Designing a nanobody against a MaoC domain dehydratase

The target was a MaoC domain protein dehydratase from Actinomycetes.

Target sequence: MSDWWEQAVGRSATLERTFTAEDLAEYRSLSGDTTEDPAGGESVPEPLIAGLFSTLLGTDLPGNGTMYLKQEMRFLGRAKPGETVRAEVTVTAVRPEKALVDLDTVAKVGDRVVCEGKALVMAPQYGHR

Starting nanobody, numbered sequentially along the chain: QVQLVETGGGSVQAGDSLTLSCAASERISNFFDVGWYRQVPGKEREPVAALYVGNDRTNYADSVEGRFTISRDNAKNTMYLRMSSLKPEDTAVYYCAAEEITDYFELYDYWGQGTQVTVSS

Folding the sequences together gives this model.
Amino acid sequence: MSDWWEQAVGRSATLERTFTAEDLAEYRSLSGDTTEDPAGGESVPEPLIAGLFSTLLGTDLPGNGTMYLKQEMRFLGRAKPGETVRAEVTVTAVRPEKALVDLDTVAKVGDRVVCEGKALVMAPQYGHR
Amino acid sequence: QVQLVETGGGSVQAGDSLTLSCAASERISNFFDVGWYRQVPGKEREPVAALYVGNDRTNYADSVEGRFTISRDNAKNTMYLRMSSLKPEDTAVYYCAAEEITDYFELYDYWGQGTQVTVSS
């Protein structure tokens, strides 16, 4: 069957994004989130950081056709507008008979971890039950 | 504890139809997938049909494609296997199964006790 499953474990994909104050304003307008940051400064809303993983999973690895099933995230730090967030997803296991892919997810600013966790997705586009 | 109970098995003639039912003790929507397996004595249990709850996608074994249909009725917490154009080769014990995704990202399987289907030529 497809080579995708045999070659999947250990593959990774990355995405970098520098969020701007305008991006945060658009998020607030779109989501209706008018809450102020308890830490007193503007920080990148966690859903925007989580969106980087969604983009990677849906466009790069496993790619188009992927369904989100479960996500665990721990937010360990903050990103500020103007800082570059680098997100990475890495395939840690596959279950081809169920078309399941397990991935580690991590987002950083430089060496500072902002978010880490795991994702479980279904990639039916590559076949199997 | 999840319980699955199959009904509807029996003896039929080749070419007949038969519908199996599987009643679950909880909502079908709680599972990742549900399905039917069958086993002939002395052989390994084999998949027959599966339904992925999130998108209602179905898969069938090649040997039953076009003849069997898996479905569900969420209001009754029941899934079905409609078997048509039955052949002697379909004789087996049929098991319903359901899988959940645990908090630890693992699959946990629940099985029914099985129901006998016998197809005479």
């Amino acid at each position: 069957m497809s080579d995708w499953w045999e070659q999947a474990v250990g593959r990774s994909a990355t995405l970098e994004r520098t969020f701007t104050a305008e991006d945060l304003a658009e998020y607030r307008s779109l989501s209706g989130d008018t809450t102020e940051d308890p830490a007193g400064g503007e920080s990148v809303p966690e859903p925007l950081i989580a969106g980087l993983f969604s983009t990677l999973l849906g466009t790069d690895l496993p790619g188009n056709g992927t369904m989100y099933l479960k996500q665990e995230m721990r937010f360990l730090g903050r990103a500020k507008p103007g800082e570059t967030v680098r997100a990475e997803v890495t395939v840690t296991a596959v279950r081809p008979e169920k078309a399941l892919v397990d991935l580690d997810t991590v987002a950083k600013v430089g060496d500072r971890v902002v978010c880490e966790g795991k994702a479980l997705v279904m990639a039916p586009q590559y076949g199997h039950r | 504890q999840v319980q699955l109970v199959e009904t509807g098995g029996g003896s039929v003639q080749a070419g007949d139809s038969l519908t199996l039912s599987c009643a679950a003790s909880e909502r079908i929507s709680n599972f990742f997938d549900v399905g039917w397996y069958r086993q002939v004595p002395g052989k390994e249990r084999e998949p027959v049909a599966a339904l992925y709850v999130g998108n209602d996608r179905t898969n069938y074994a090649d040997s039953v494609e076009g003849r069997f249909t898996i479905s569900r009725d969420n209001a009754k917490n029941t899934m079905y296997l409609r078997m048509s154009s039955l052949k002697p080769e379909d004789t087996a014990v049929y098991y319903c199964a359901a899988e959940e995704i645990t908090d630890y990202f693992e699959l946990y399987d629940y099985w029914g006790q099985g129901t006998q289907v016998t197809v005479s030529s």

Every structure and binding outcome here was computed, and none was measured.

The first mutant carried G54I, in the nanobody's CDR2, where the glycine had no lasting contact with the target. Computed binding went up. The isoleucine rested against target Met67, probably adding hydrophobic contact where there had been no side chain to offer. G54I was carried forward.

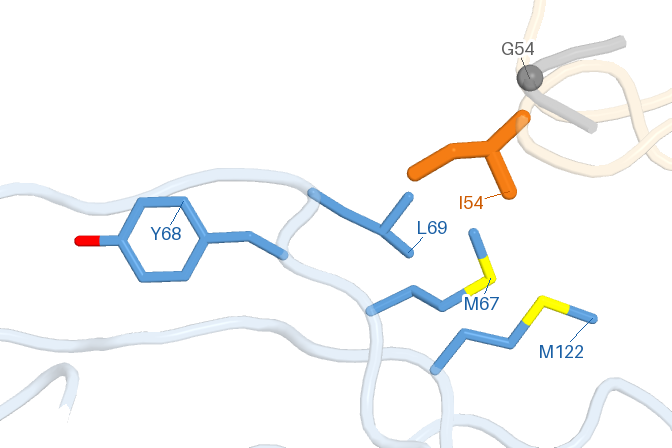
G54I with target Met67, Tyr68, Leu69 and Met122; in close-ups the old side chain is gray, the new one orange and target residues blue. In every panel, a dashed line is a polar contact in that particular model; the discussion ignores those that don't recur across predictions.

F105L changed a CDR3 phenylalanine that lay across target strand residues Lys70, Gln71, Glu72, Lys118, Ala119 and Leu120, with a backbone hydrogen bond to Arg95. The mutant ranked lower than the best design so far and was dropped. Leucine lost Gln71, Glu72 and the hydrogen bond, although binder Ile101 gained a backbone hydrogen bond to target Lys70. The broad ring apparently covered this surface better.

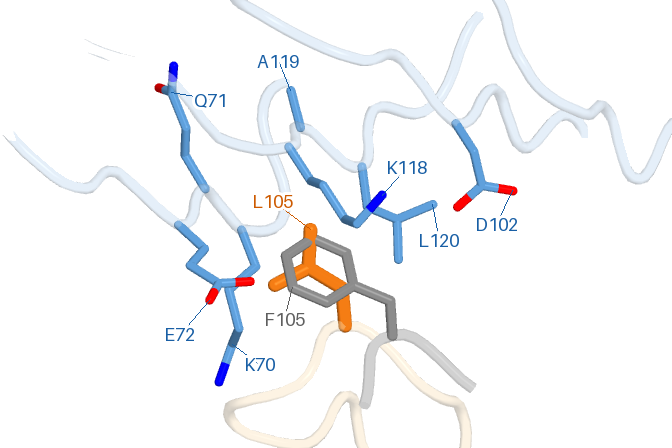
F105L with target Lys70, Gln71, Glu72, Lys118 and Leu120.

Further along CDR3, L107P replaced a leucine that sat against target Leu100. The modelled interface deteriorated sharply, and the nanobody could no longer be placed reliably. Losing the leucine's hydrophobic fit may have been responsible, perhaps compounded by proline's constraint on the backbone. Leu107 stayed.

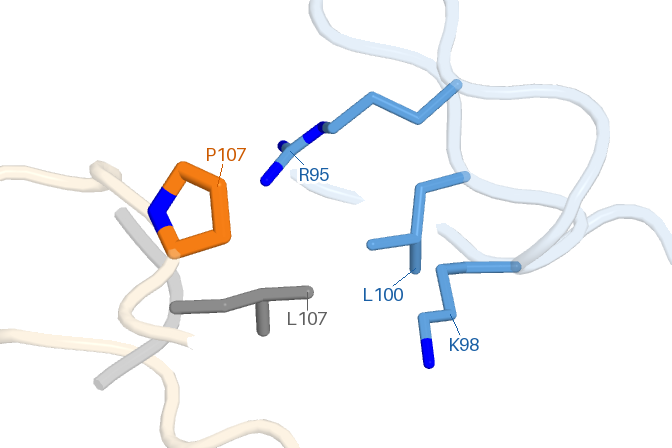
L107P with target Arg95, Lys98 and Leu100.

The next mutant combined D33T in CDR1 with Y104S in CDR3. Asp33 had formed a salt bridge with Lys98, in a target helix, while Tyr104 had no consistent partner. Computed binding rose, and both replacements were kept. Thr33 only grazed Lys98, Ser104 brushed target Lys118, and binder Phe32 lost touch with target Met122. These contacts did not explain the gain, but the Asp33 salt bridge was evidently dispensable in this combination.

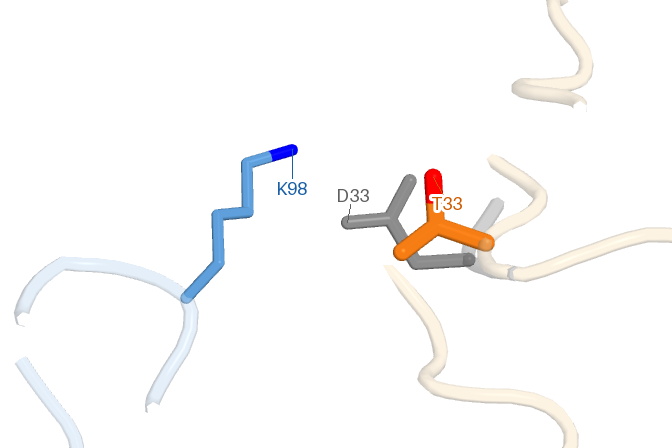
D33T with target Lys98.

F31L altered a CDR1 residue with no regular target contact. It was predicted to be harmless, but brought no advantage and was not retained. Leucine likewise stayed clear of the target.

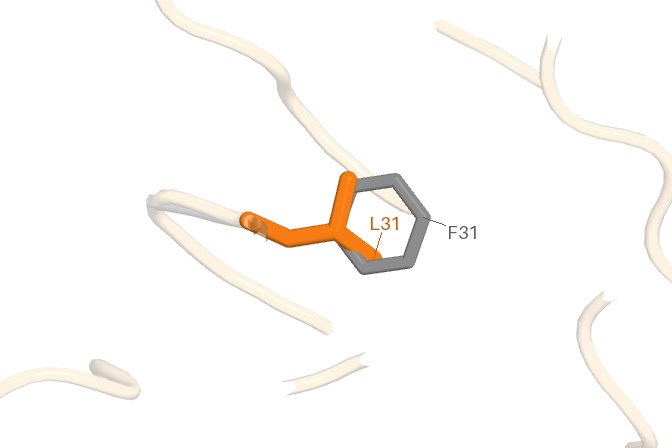
F31L, with no target residue near enough to draw.

Y52F and N59S in CDR2 then came together with D103N and F105L in CDR3. In the best design so far, Tyr52 touched target Lys98, Met122 and His128, Asn59 had no stable contact, Asp103 formed a salt bridge with target Lys70, and Phe105 covered its strand patch. The mutant ranked far lower and was discarded. Phe52 kept the tyrosine's neighbours and Ser59 remained uninvolved, but Asn103 lost the salt bridge and Leu105 held only Lys70, Lys118 and Ala119. The CDR3 losses were the likelier cause, particularly as F105L alone had been unfavorable.

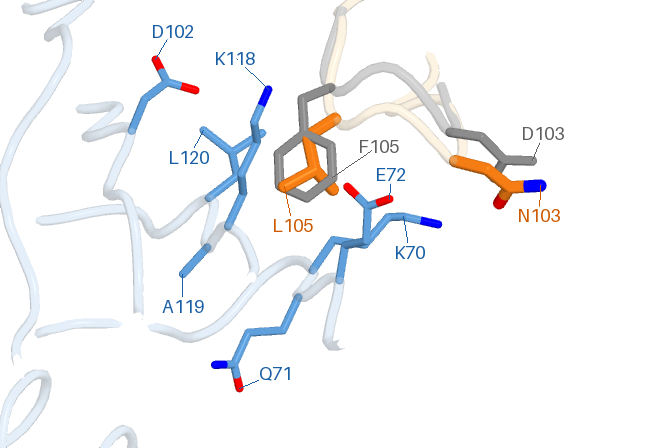
F105L and D103N with target Lys70, Glu72, Lys118 and Leu120.

Another mutant carried N55W, N59Q, D103Y and L107T. Asn55 in CDR2 had leaned on target Met67, Asn59 had no partner, Asp103 paired with target Lys70, and Leu107 met target Leu100. Computed binding fell steeply, and the set was rejected. No dependable complex emerged, so blame could not be assigned, though a charge pair and a hydrophobic side chain had been removed together.

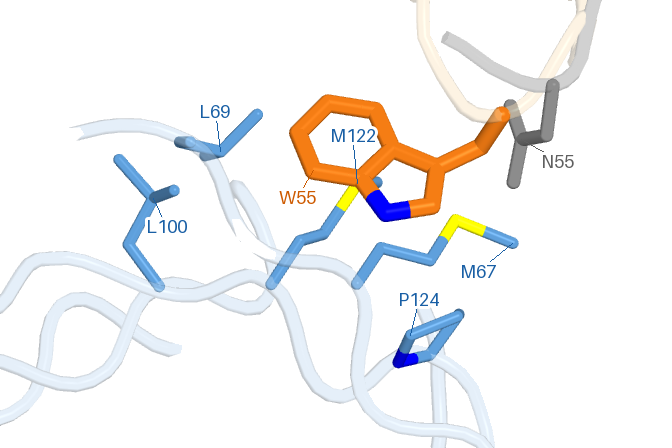
N55W, overlaid on the earlier design's pose, with target Met67, Leu69 and Met122.

Y52S, R57H, I101L and L107W were tried together. On the target, Tyr52 had contacted Lys98, Met122 and His128; Arg57 had touched His128; Ile101 had lain against Leu69, Lys70 and Leu120; and Leu107 had met Leu100. The combination was predicted to be very harmful and was abandoned. Its placement was uncertain, perhaps because contact residues in both CDR2 and CDR3 had changed shape at once.

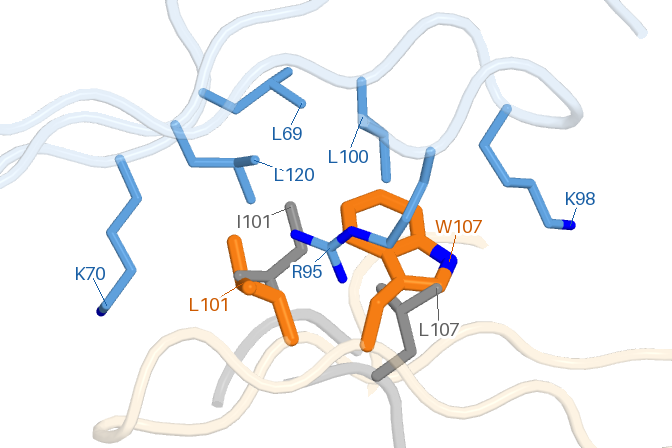
I101L and L107W with target Leu69, Lys70, Leu100 and Leu120.

T102W replaced a CDR3 threonine that just brushed target Lys70. The modelled interface deteriorated, so threonine stayed. Tryptophan made no more of Lys70, and while binder Phe32 regained target Met122, Phe105 lost target Glu72. The extra bulk may have disturbed the loop without finding a surface of its own.

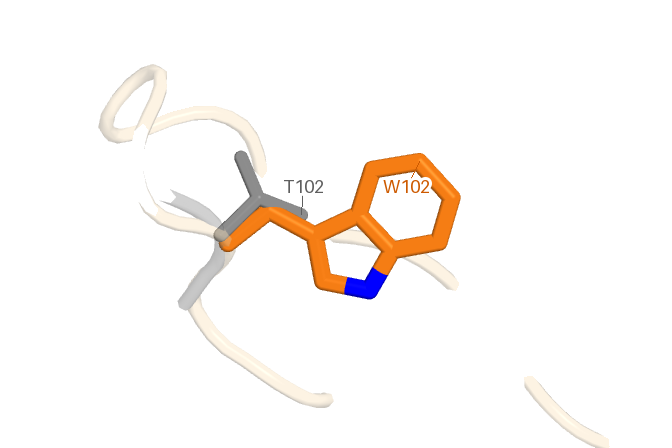
T102W, with no target residue close enough to be shown.

Next came T33S, Y52F, V53I and D109P. Thr33 had grazed target Lys98 and Tyr52 had touched Lys98, Met122 and His128, whereas Val53 in CDR2 and Asp109 in CDR3 had no lasting contacts. Computed binding was essentially unchanged, and the set was not adopted. Each position behaved as before, and binder Leu107 additionally reached target Lys98. The ring at position 52 seemed to matter more than its hydroxyl.

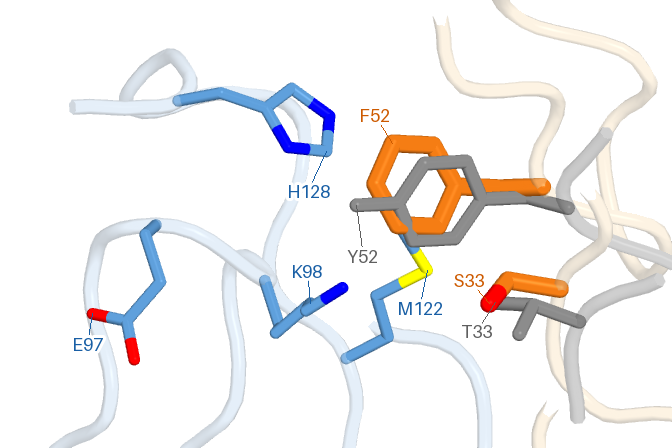
Y52F and T33S with target Lys98, Met122 and His128.

N30D added a negative charge at a CDR1 position without a consistent target contact. It ranked about level with the best design so far and was set aside. The aspartate found no partner either, which probably explained the indifference.

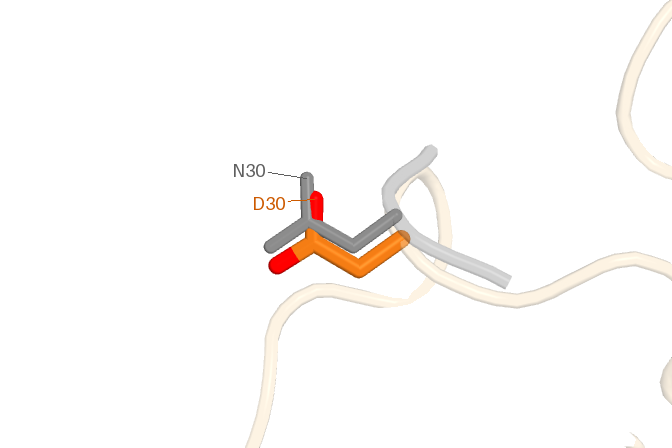
N30D, with no target residue within drawing range.

F32V changed the CDR1 phenylalanine that rested on target Leu69, Lys98 and Leu100. Computed binding dropped sharply, and no reliable arrangement of the complex remained. Valine is hydrophobic too, but was probably too short to span those residues. Phe32 was retained.

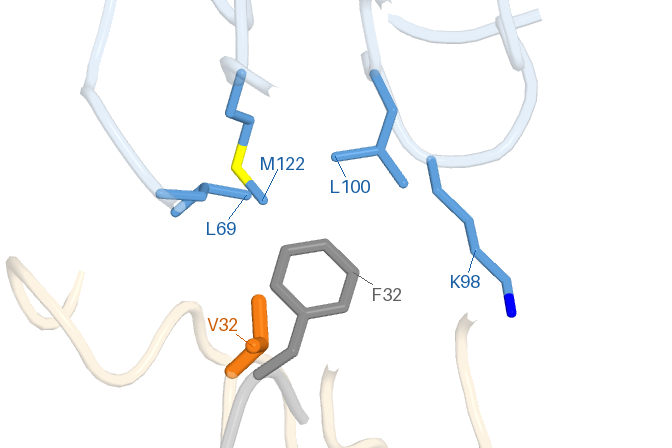
F32V with target Leu69, Lys98, Leu100 and Met122.

S104N and L107G were paired in CDR3, where Ser104 had skimmed target Lys118 and Leu107 had contacted target Leu100. This mutant ranked far lower and was dropped. It could not be positioned with confidence, like every earlier mutant lacking Leu107. That pattern pointed to the missing leucine, although S104N was not tested separately.

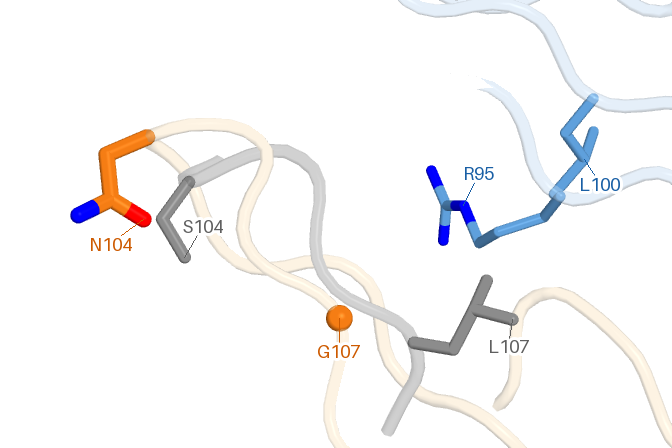
L107G and S104N with target Arg95 and Leu100.

N30D returned alongside E106Q, Y108E and D109P in CDR3. Of the old residues only Glu106 had touched the target, and only lightly, at Arg95. The modelled interface improved, and all the replacements were carried forward. Gln106 still grazed Arg95 and the others made no sustained contact, so the contacts gave no explanation. A change in loop conformation or charge balance was possible, but no single replacement could be credited.

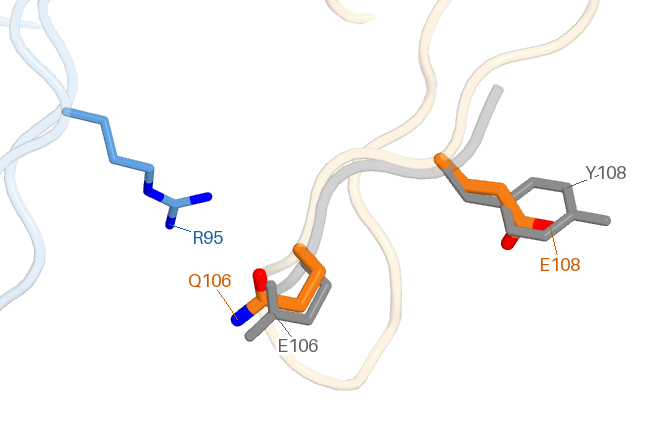
E106Q and Y108E with target Arg95.

F105D put an acid in place of the ring that spanned target Lys70 to Glu72 and Lys118 to Leu120. It was predicted to be strongly harmful and was rejected. Asp105 kept the backbone hydrogen bond to target Arg95, touched Leu120 and formed a salt bridge with Lys70, but binder Asp103 lost its own bridge to that lysine. The new charge also sat near target Glu72 and Asp102. Lost ring packing, worsened by repulsion, probably outweighed the new pairing.

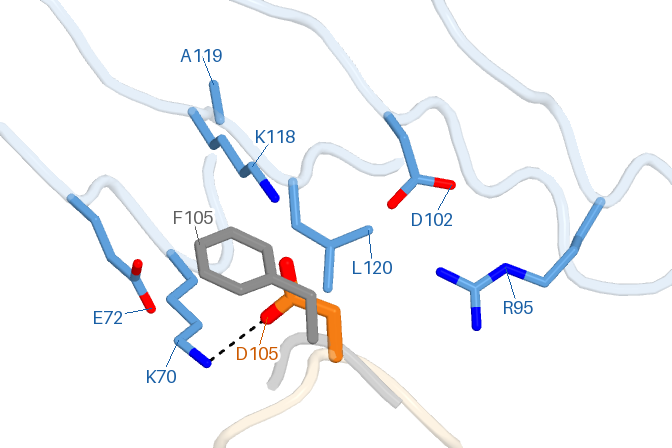
F105D with target Lys70, Glu72, Arg95, Asp102 and Leu120.

F32L, D103G, F105R and Q106P were then combined. Phe32 had bridged target Leu69, Lys98 and Leu100, Asp103 had paired with Lys70, Phe105 had covered the strand patch, and Gln106 had brushed Arg95. Computed binding went far down, and none was kept. No trustworthy complex was modelled, plausibly because both rings, each already sensitive to replacement alone, had gone along with the salt bridge.

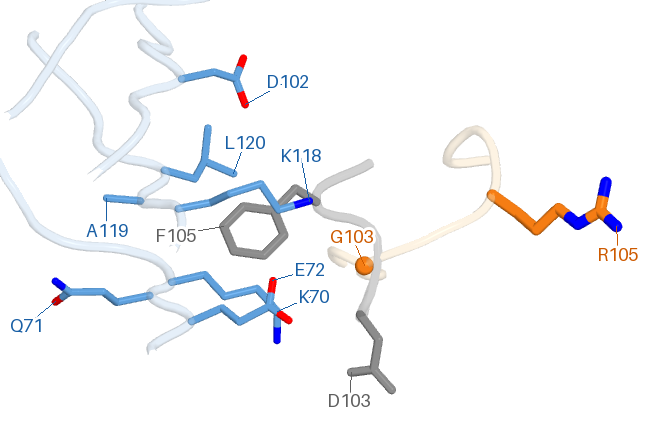
F105R and D103G, superimposed on the earlier design's pose, with target Lys70, Glu72, Lys118 and Leu120.

Y52T was paired with E99W in CDR3. Tyr52 had contacted target Lys98, Met122 and His128, by now also hydrogen bonding to the histidine, and Glu99 had formed a salt bridge with Lys98. The modelled interface deteriorated badly, and the pair was discarded. The nanobody's position became uncertain, and losing either the ring or the charge could have been the cause.

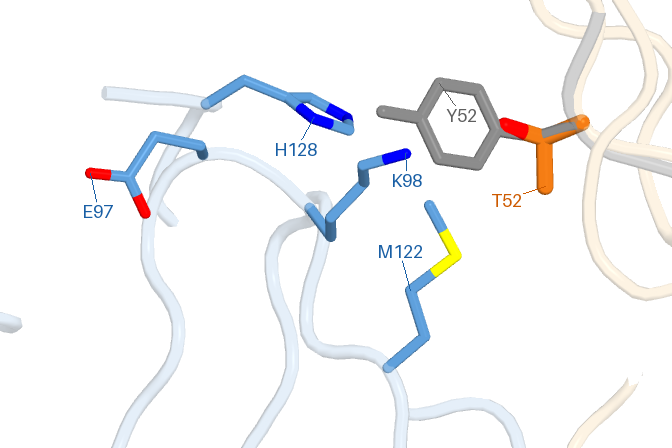
Y52T, laid onto the earlier design's pose, with target Lys98, Met122 and His128.

F32H substituted a smaller, more polar ring for the one lying on target Leu69, Lys98 and Leu100. The mutant ranked far lower and was not kept. Histidine retained only Leu69. Together with the valine result, this suggested that the site needed both size and hydrophobicity.

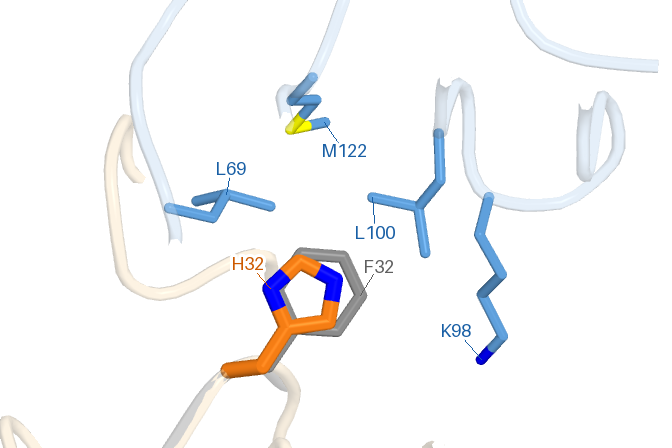
F32H with target Leu69, Lys98, Leu100 and Met122.

The best design overall carried N30D, D33T, G54I, Y104S, E106Q, Y108E and D109P. It ranked far higher than the starting nanobody, and its interface was predicted with confidence.

Final sequence: QVQLVETGGGSVQAGDSLTLSCAASERISDFFTVGWYRQVPGKEREPVAALYVINDRTNYADSVEGRFTISRDNAKNTMYLRMSSLKPEDTAVYYCAAEEITDSFQLEPYWGQGTQVTVSS

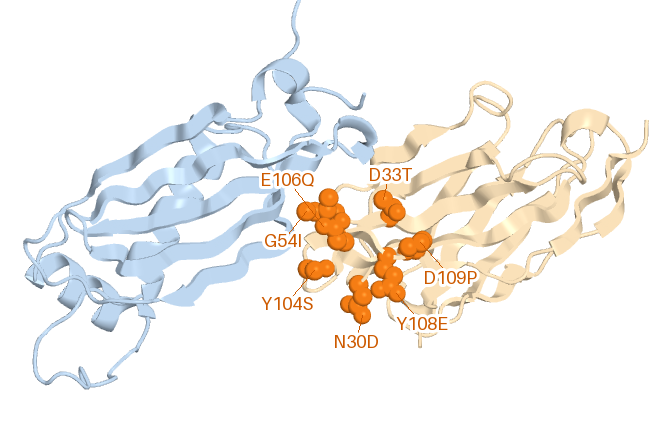
The final complex, with the target pale blue, the binder pale orange and side chains that differ from the start as orange spheres.

The predictions favored a binder that covered the target's strands with well-fitted hydrophobic side chains. The clearest preferences were for Phe105 across target Lys70 to Glu72 and Lys118 to Leu120, Phe32 on Leu69, Lys98 and Leu100, and Leu107 against Leu100. Ile54, on target Met67 and finally Leu69 as well, was the only replacement predicted to help on its own. Supporting positions, varied only in combinations, offered an aromatic ring at 52 by target Met122 and His128, Ile101 on Leu69 and Leu120, Asn55 on Met67, Arg57 on His128, and the acids Glu99 and Asp103 opposite Lys98 and Lys70.

The predictions disfavored smaller or more polar residues at binder positions 32 and 105, especially an acid at 105 near target Glu72 and Asp102, as well as tryptophan at 102 and every mutant that gave up Leu107. They left more freedom at peripheral positions such as 30, 31, 33, 108 and 109.